# Designing a minibinder against Brachionus MIX23

This site on protein MIX23 from Brachionus poses a problem of mixed chemistry. Its largely helical surface sets phenylalanines, a proline and leucines among charged and amide side chains, so a binder must cover the greasy parts while accommodating their polar neighbours.

Target sequence: MSNNKPLIVSDTEALNELDCSDPLKFQNRILRIRKFDDKIINILNAEIPTQSFINKGIVDPKNKCQQFKQELRDYYDSRESAIKKCIDYAKNEVEKLKQNPDTPLYLIKEKNFNFRFFQQELEIDSIDKSRTFKAVDERCRSFE

Starting minibinder, 63 residues: RRRLRRRARRYARRRGNRFYLFMLDNMDFGDPDGLHFLRRLRRKYRDYRDRFFFSLLDAIALD

Here is the predicted structure of the unmutated complex.
Amino acid sequence: MSNNKPLIVSDTEALNELDCSDPLKFQNRILRIRKFDDKIINILNAEIPTQSFINKGIVDPKNKCQQFKQELRDYYDSRESAIKKCIDYAKNEVEKLKQNPDTPLYLIKEKNFNFRFFQQELEIDSIDKSRTFKAVDERCRSFE
Amino acid sequence: RRRLRRRARRYARRRGNRFYLFMLDNMDFGDPDGLHFLRRLRRKYRDYRDRFFFSLLDAIALD
């Protein structure tokens, strides 16, 4: 699939460092990861140059757009998987606490609060993905 | 209470902290279980900026 030099180079190590047990640390890291979304359109424009450049036959924009879209899908799939791991982690924490009937209710509410927070973070990620793909599709529409 | 919420929200926005914003929007400050949650978070998040935010939340909860 990705035998060519990648067009999108992202910090996948940051995804591995998301802390499901600490929402504040999670938030600090995910903010850094999401700043990359702002750069994706700039990368696209650099790889799919102006019509003058294309008319000279220097760039194959159809192939570049296809590669870019595939790399973008893989990137967002990795982000979504990492966030889903934290959703599952938080759900499991709630279930563990419920197994002990002596567990104070406020601890269960705390873990359930984290579960809802991670669910919101996944929803935000889905919106980011949608916005980015819309921009890429619009840039690449004439080449498909 | 509205004034305190506005100040806390402004602070969270300046820090870019969606977890603090989520707390403001989703925590029931009238619930005694919420007060226990705040105590646990305050002990966990001892950085100066976190202490300031949690003092605002304490004021909201007491109001």

Every structure and binding verdict here is computed, and none has been measured. Each design is made from the incumbent, the best design so far, and compared with it.

## 1. N17M + F19V

N17M + F19V comes out behind in the prediction, with no reliable placement on the target. In the incumbent, the binder's loop residue N17 only grazes target L24 and Q27, while F19 in helix 2 lies against P23, Q27, F113 and F117. Valine is shorter and less suited to a helix, making it the likelier cause, though neither mutation is tested alone.

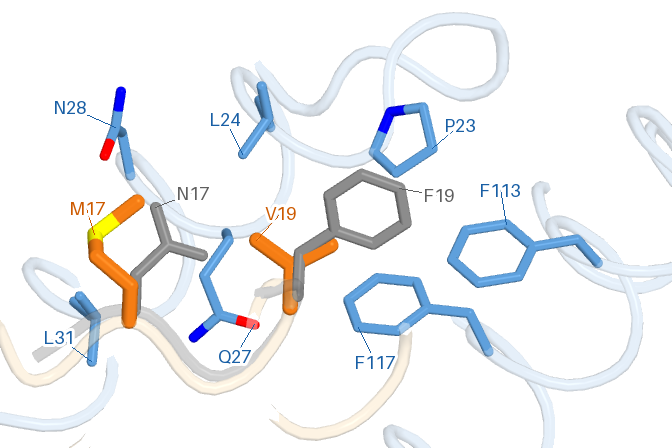
F19V and N17M near target P23, Q27, F113 and F117, with old side chains gray, new ones orange and target residues blue. These views use one predicted model apiece and draw its polar contacts as dashes; the description keeps to bonds found in a majority of the models.

## 2. G16E + F22M

The prediction puts G16E + F22M behind and cannot settle on a bound arrangement. Binder F22, in helix 2, normally rests against target F113, R116, F117 and Q120, and methionine lacks its flat aromatic face. G16 hardly reaches target Q27 and L31, but replacing a loop glycine could restrict the backbone, so either change may be responsible.

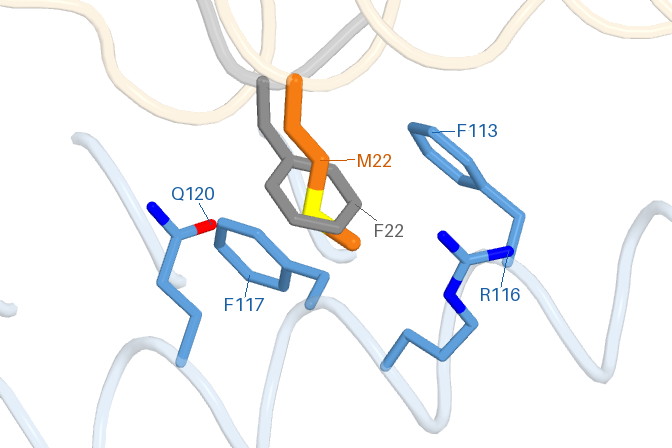
F22M beside target F113, R116, F117 and Q120.

## 3. D31L

D31L is predicted to impair binding, and the docking becomes uncertain. The binder's loop aspartate forms a salt bridge with target K109, which leucine cannot do. With only this position changed, the result suggests that the charge pair, or the loop shape that aspartate supports, matters.

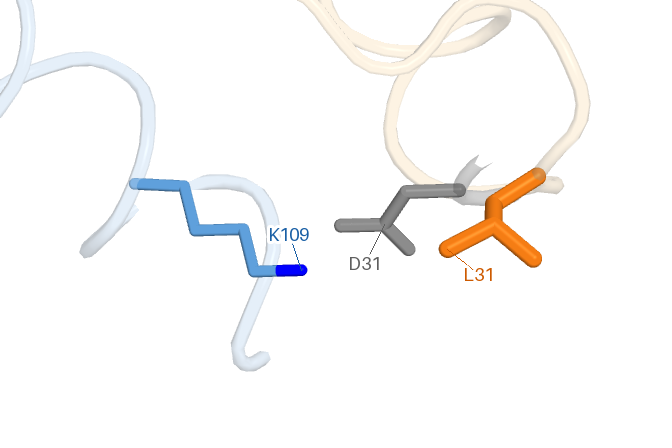
D31L beside target K109.

## 4. D33P + R40E

With D33P + R40E the binder falls behind in the prediction, again without a dependable pose. Both positions lie in helix 3, where D33 pairs with target K109, R40 pairs with target E110, and both touch Y106. Proline removes one charge, and glutamate would put an acid opposite E110. Either could explain the loss.

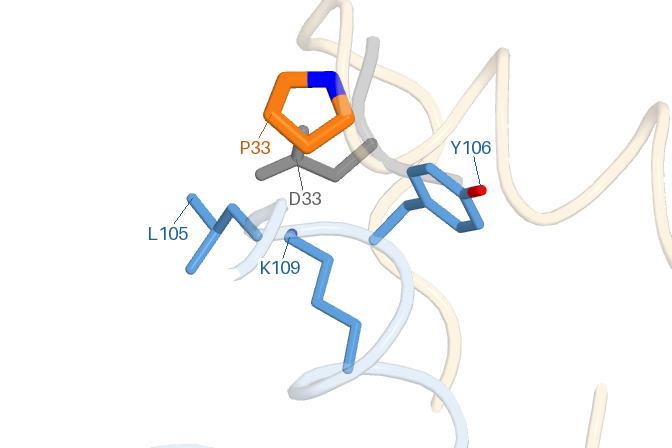
D33P near target L105, Y106 and K109.

## 5. R18N

R18N comes out far ahead in the prediction. In binder helix 2, R18 forms a salt bridge with target E121 and touches I124, but also sits near the positive R34. N18 hydrogen-bonds to E121, nestles against Q27 and bonds to it through the backbone. Elsewhere, binder N26 gains contact with target F113, while binder K44 loses its packing against D22.

The likely lesson is that a salt bridge can be poor value when it brings like charges together: the short, neutral amide keeps the polar partner without the repulsion. R18N is carried forward in the new incumbent.

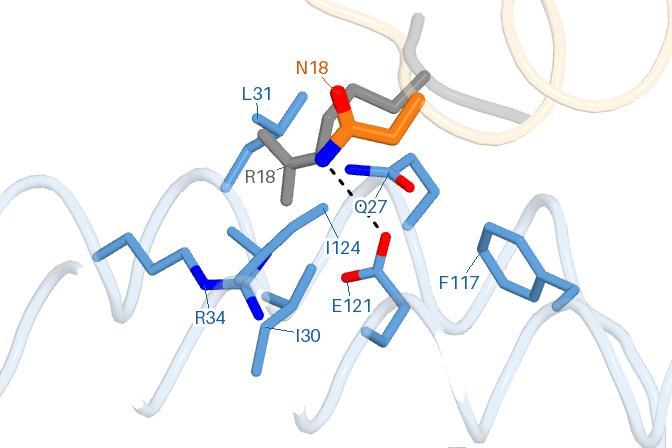
R18N among target Q27, R34, E121 and I124.

## 6. F19L + D50E

F19L + D50E is predicted to impair binding severely. Binder L19 still reaches target P23, L24, F113 and F117, and E50 in helix 4 presses against L24, which D50 only brushes. However, binder N18 loses its hold on Q27 and E121 and touches I124 instead. Leucine may seat the helix differently from an aromatic ring, although D50E could contribute.

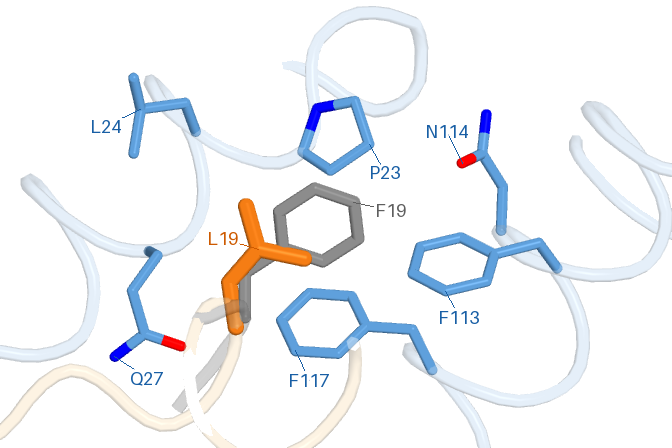
F19L among target P23, L24, Q27, F113 and F117.

## 7. F19V + F22L

F19V + F22L lands far behind in the prediction, and no convincing complex emerges. The binder's two phenylalanines share target F113 and F117 from successive turns of helix 2. Smaller aliphatic side chains probably leave that surface poorly covered, though their separate costs are unknown.

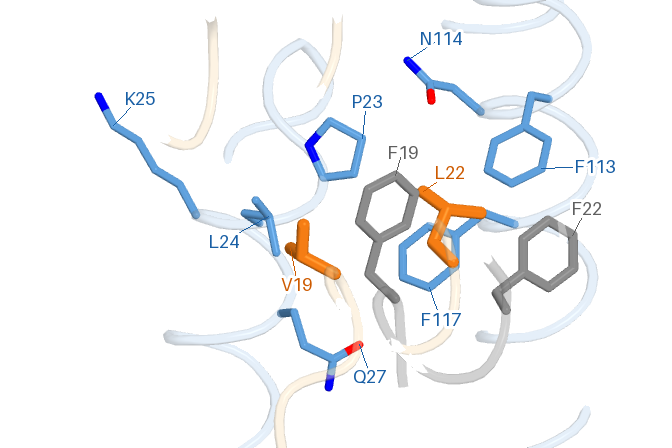
F19V and F22L near target P23, F113 and F117, with the variant laid onto the earlier design's pose.

## 8. F19Y + H36A

F19Y + H36A is predicted to improve binding. Binder Y19 keeps the ring contacts with target P23, L24, F113 and F117 and gains a hydrogen bond to N114, while the backbone bond from this position to Q27 disappears. In helix 3, A36 gives up the histidine's contact with target Y106, and binder N26 leaves F113.

Tyrosine plausibly suits a greasy patch with an amide at its edge. Alanine may also help by stabilizing the helix, so the credit belongs to the pair. Both mutations join R18N in the incumbent.

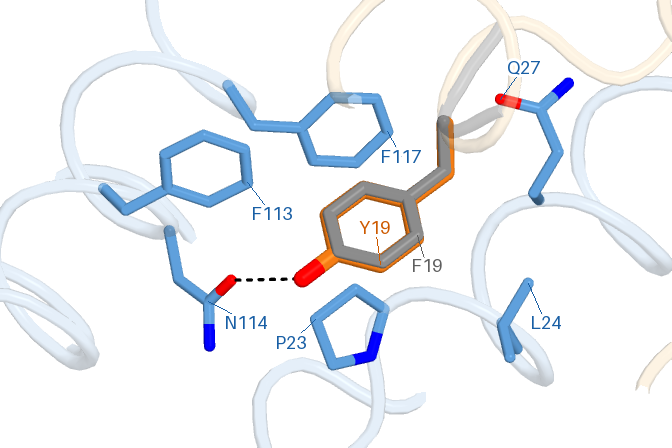
F19Y among target P23, L24, F113, N114 and F117.

## 9. Y19P

For Y19P the predicted loss of binding is large, and the pose is no longer trustworthy. Proline removes the binder ring that spans target P23, L24, F113 and F117, along with the hydroxyl available to N114. It also lacks a backbone NH and may distort helix 2.

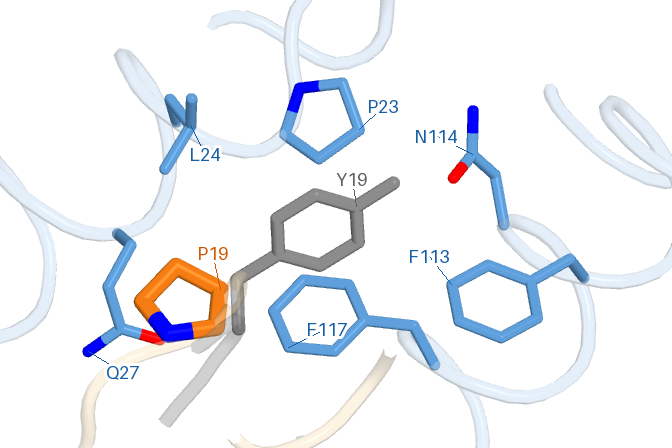
Y19P near target P23, F113, N114 and F117, with the variant laid onto the earlier design's pose.

## 10. M27L + F37M

M27L + F37M comes out behind in the prediction. The binder's loop position 27 still meets target F113, and M37 in helix 3 keeps the phenylalanine's partners, E110 and F113, while adding K109. Binder Y19 picks up Q27, and N26 gains F113 and a hydrogen bond to R116, but N18 loses its bond to E121. The added contacts apparently do not offset losing that bond or the ring at 37.

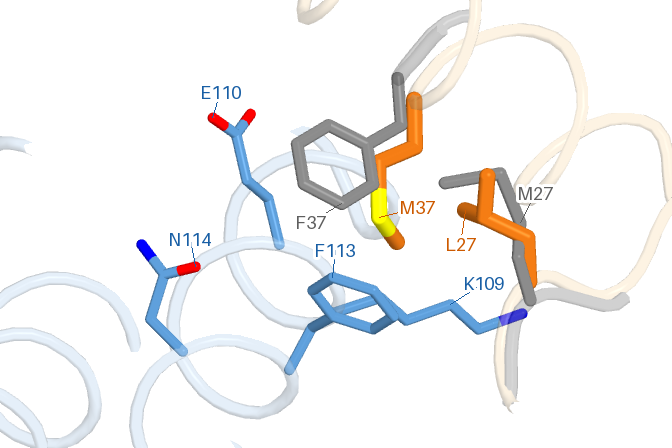
F37M and M27L near target K109, E110, F113 and N114.

## 11. M27L

M27L alone leaves predicted binding about level. Leucine only skims target F113, where methionine makes fuller contact, so this binder position seems to tolerate some loosening. That points toward F37M as the cost in design 10. The incumbent keeps M27.

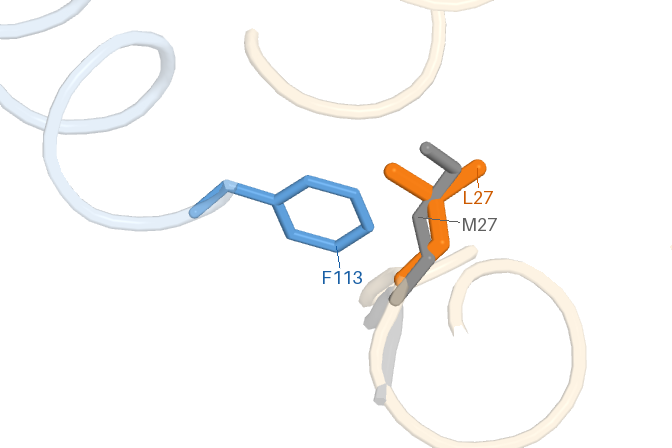
M27L beside target F113.

## 12. F22H + R40H

F22H + R40H is predicted to impair binding greatly. Binder H22 stays against target F113, R116 and F117 and hydrogen-bonds to the F113 backbone, but loses Q120. H40 trades the salt bridge with target E110 for a hydrogen bond. Binder K44 now pairs with E110, though close to the target's like-charged K111, and binder Y45 loses its bond to D22.

Histidine is probably too polar to replace phenylalanine and too weakly charged to replace arginine, but the two effects cannot be separated.

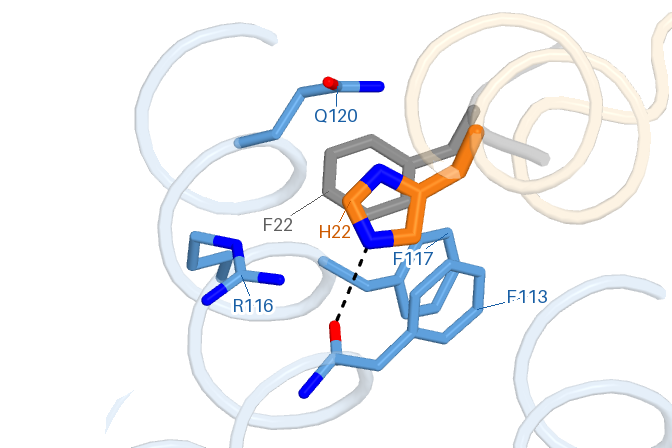
F22H beside target F113, R116, F117 and Q120.

## 13. Y19L + M23L

The prediction places Y19L + M23L far behind. Binder L19 retains the hydrophobic partners and bonds to target Q27 through its backbone, but loses the hydrogen bond to N114. L23, also in helix 2, still touches F113. Other packing slips: binder N18 against Q27, Y20 against L24 and D33 against K109. The echo of design 6 suggests that leucine is a poor substitute for a ring at 19, though M23L may share the cost.

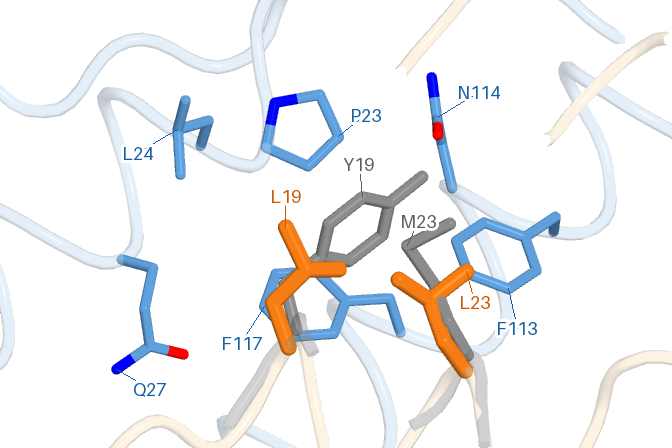
Y19L and M23L near target P23, L24, F113, N114 and F117.

## 14. R49D

R49D makes essentially no difference to predicted binding. Neither side chain at this position in binder helix 4 keeps any lasting contact with the target, which probably explains why even a charge reversal is tolerated. The incumbent keeps R49.

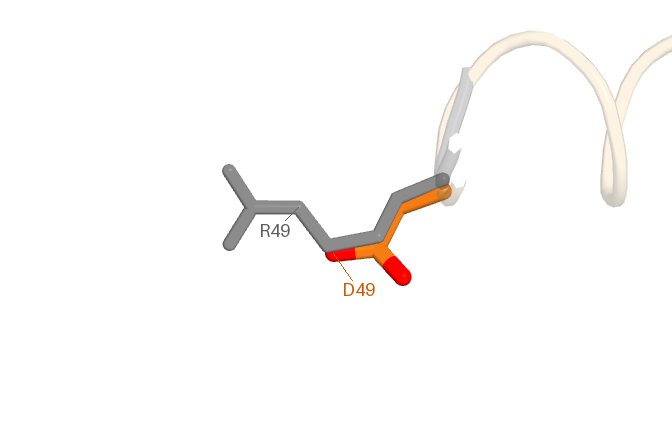
R49D, with no target residue close enough to be drawn.

## 15. F37M

On its own, F37M comes out far behind in the prediction. Methionine still meets target E110 and F113, and binder N26, A36 and R40 gain contacts with F113, Y106 and L107 respectively. Binder N18, however, loses its backbone bond to Q27. As in design 10, removing this ring disturbs N18, hinting that F37 helps position the whole binder. The contacts do not explain why the loss is milder with M27L present.

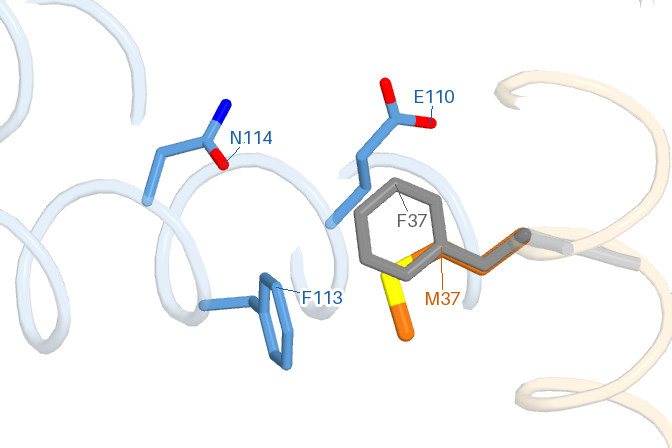
F37M near target E110, F113 and N114.

## 16. M23Y

M23Y is predicted to impair binding sharply. Tyrosine touches target F113 just as methionine does, and binder F54 gains contact with target L24, so the contacts offer no clear explanation. A bulky, rigid ring may fit badly where flexible methionine can adapt.

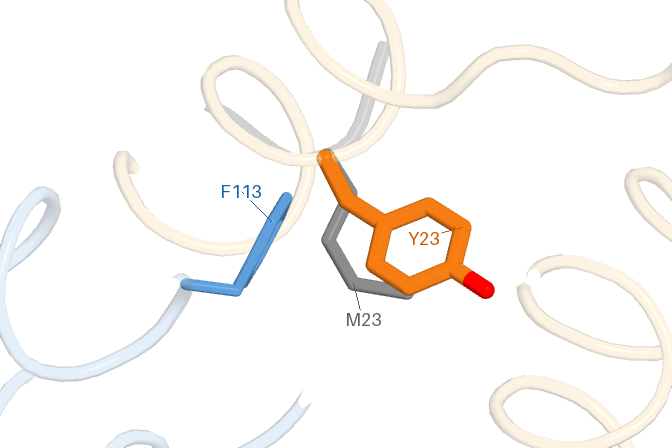
M23Y beside target F113.

## What the target wants

The best design overall is design 8, carrying R18N + F19Y + H36A. It comes out far ahead of the starting binder in the prediction, with a confidently modelled interface.

Final sequence: RRRLRRRARRYARRRGNNYYLFMLDNMDFGDPDGLAFLRRLRRKYRDYRDRFFFSLLDAIALD

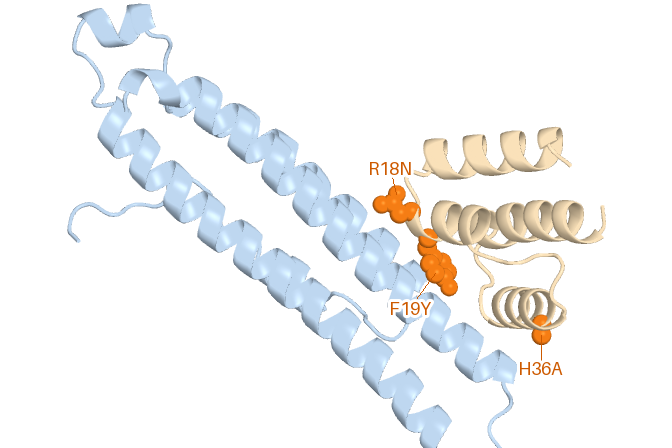
The final complex, with the target pale blue, the binder pale orange and side chains that differ from the start as orange spheres.

The predictions favor aromatic cover around target F113 and F117. Binder position 19 does best as tyrosine, which also reaches N114, with phenylalanine retained at 22 and 37. Designs with aliphatic residues at these positions, or histidine at 22, all fall behind, although most carry a second mutation. Methionine remains the preferred residue at binder 23, while 27 also accepts leucine.

Around this core, the predictions favor a short, neutral amide at binder 18, bonded to target Q27 and E121. They also favor keeping binder D31 and D33 opposite target K109, and R40 opposite E110, with the most direct evidence for D31. Binder Y20 and Y45 cover target L24, but neither is varied. Histidine at binder 36 appears dispensable, and 49 tolerates either charge.

The changes to avoid are a positive charge near target R34, proline at binder 19, tyrosine at 23, and trading away an interface ring or a salt bridge to K109 or E110, even when the replacement touches more of the target.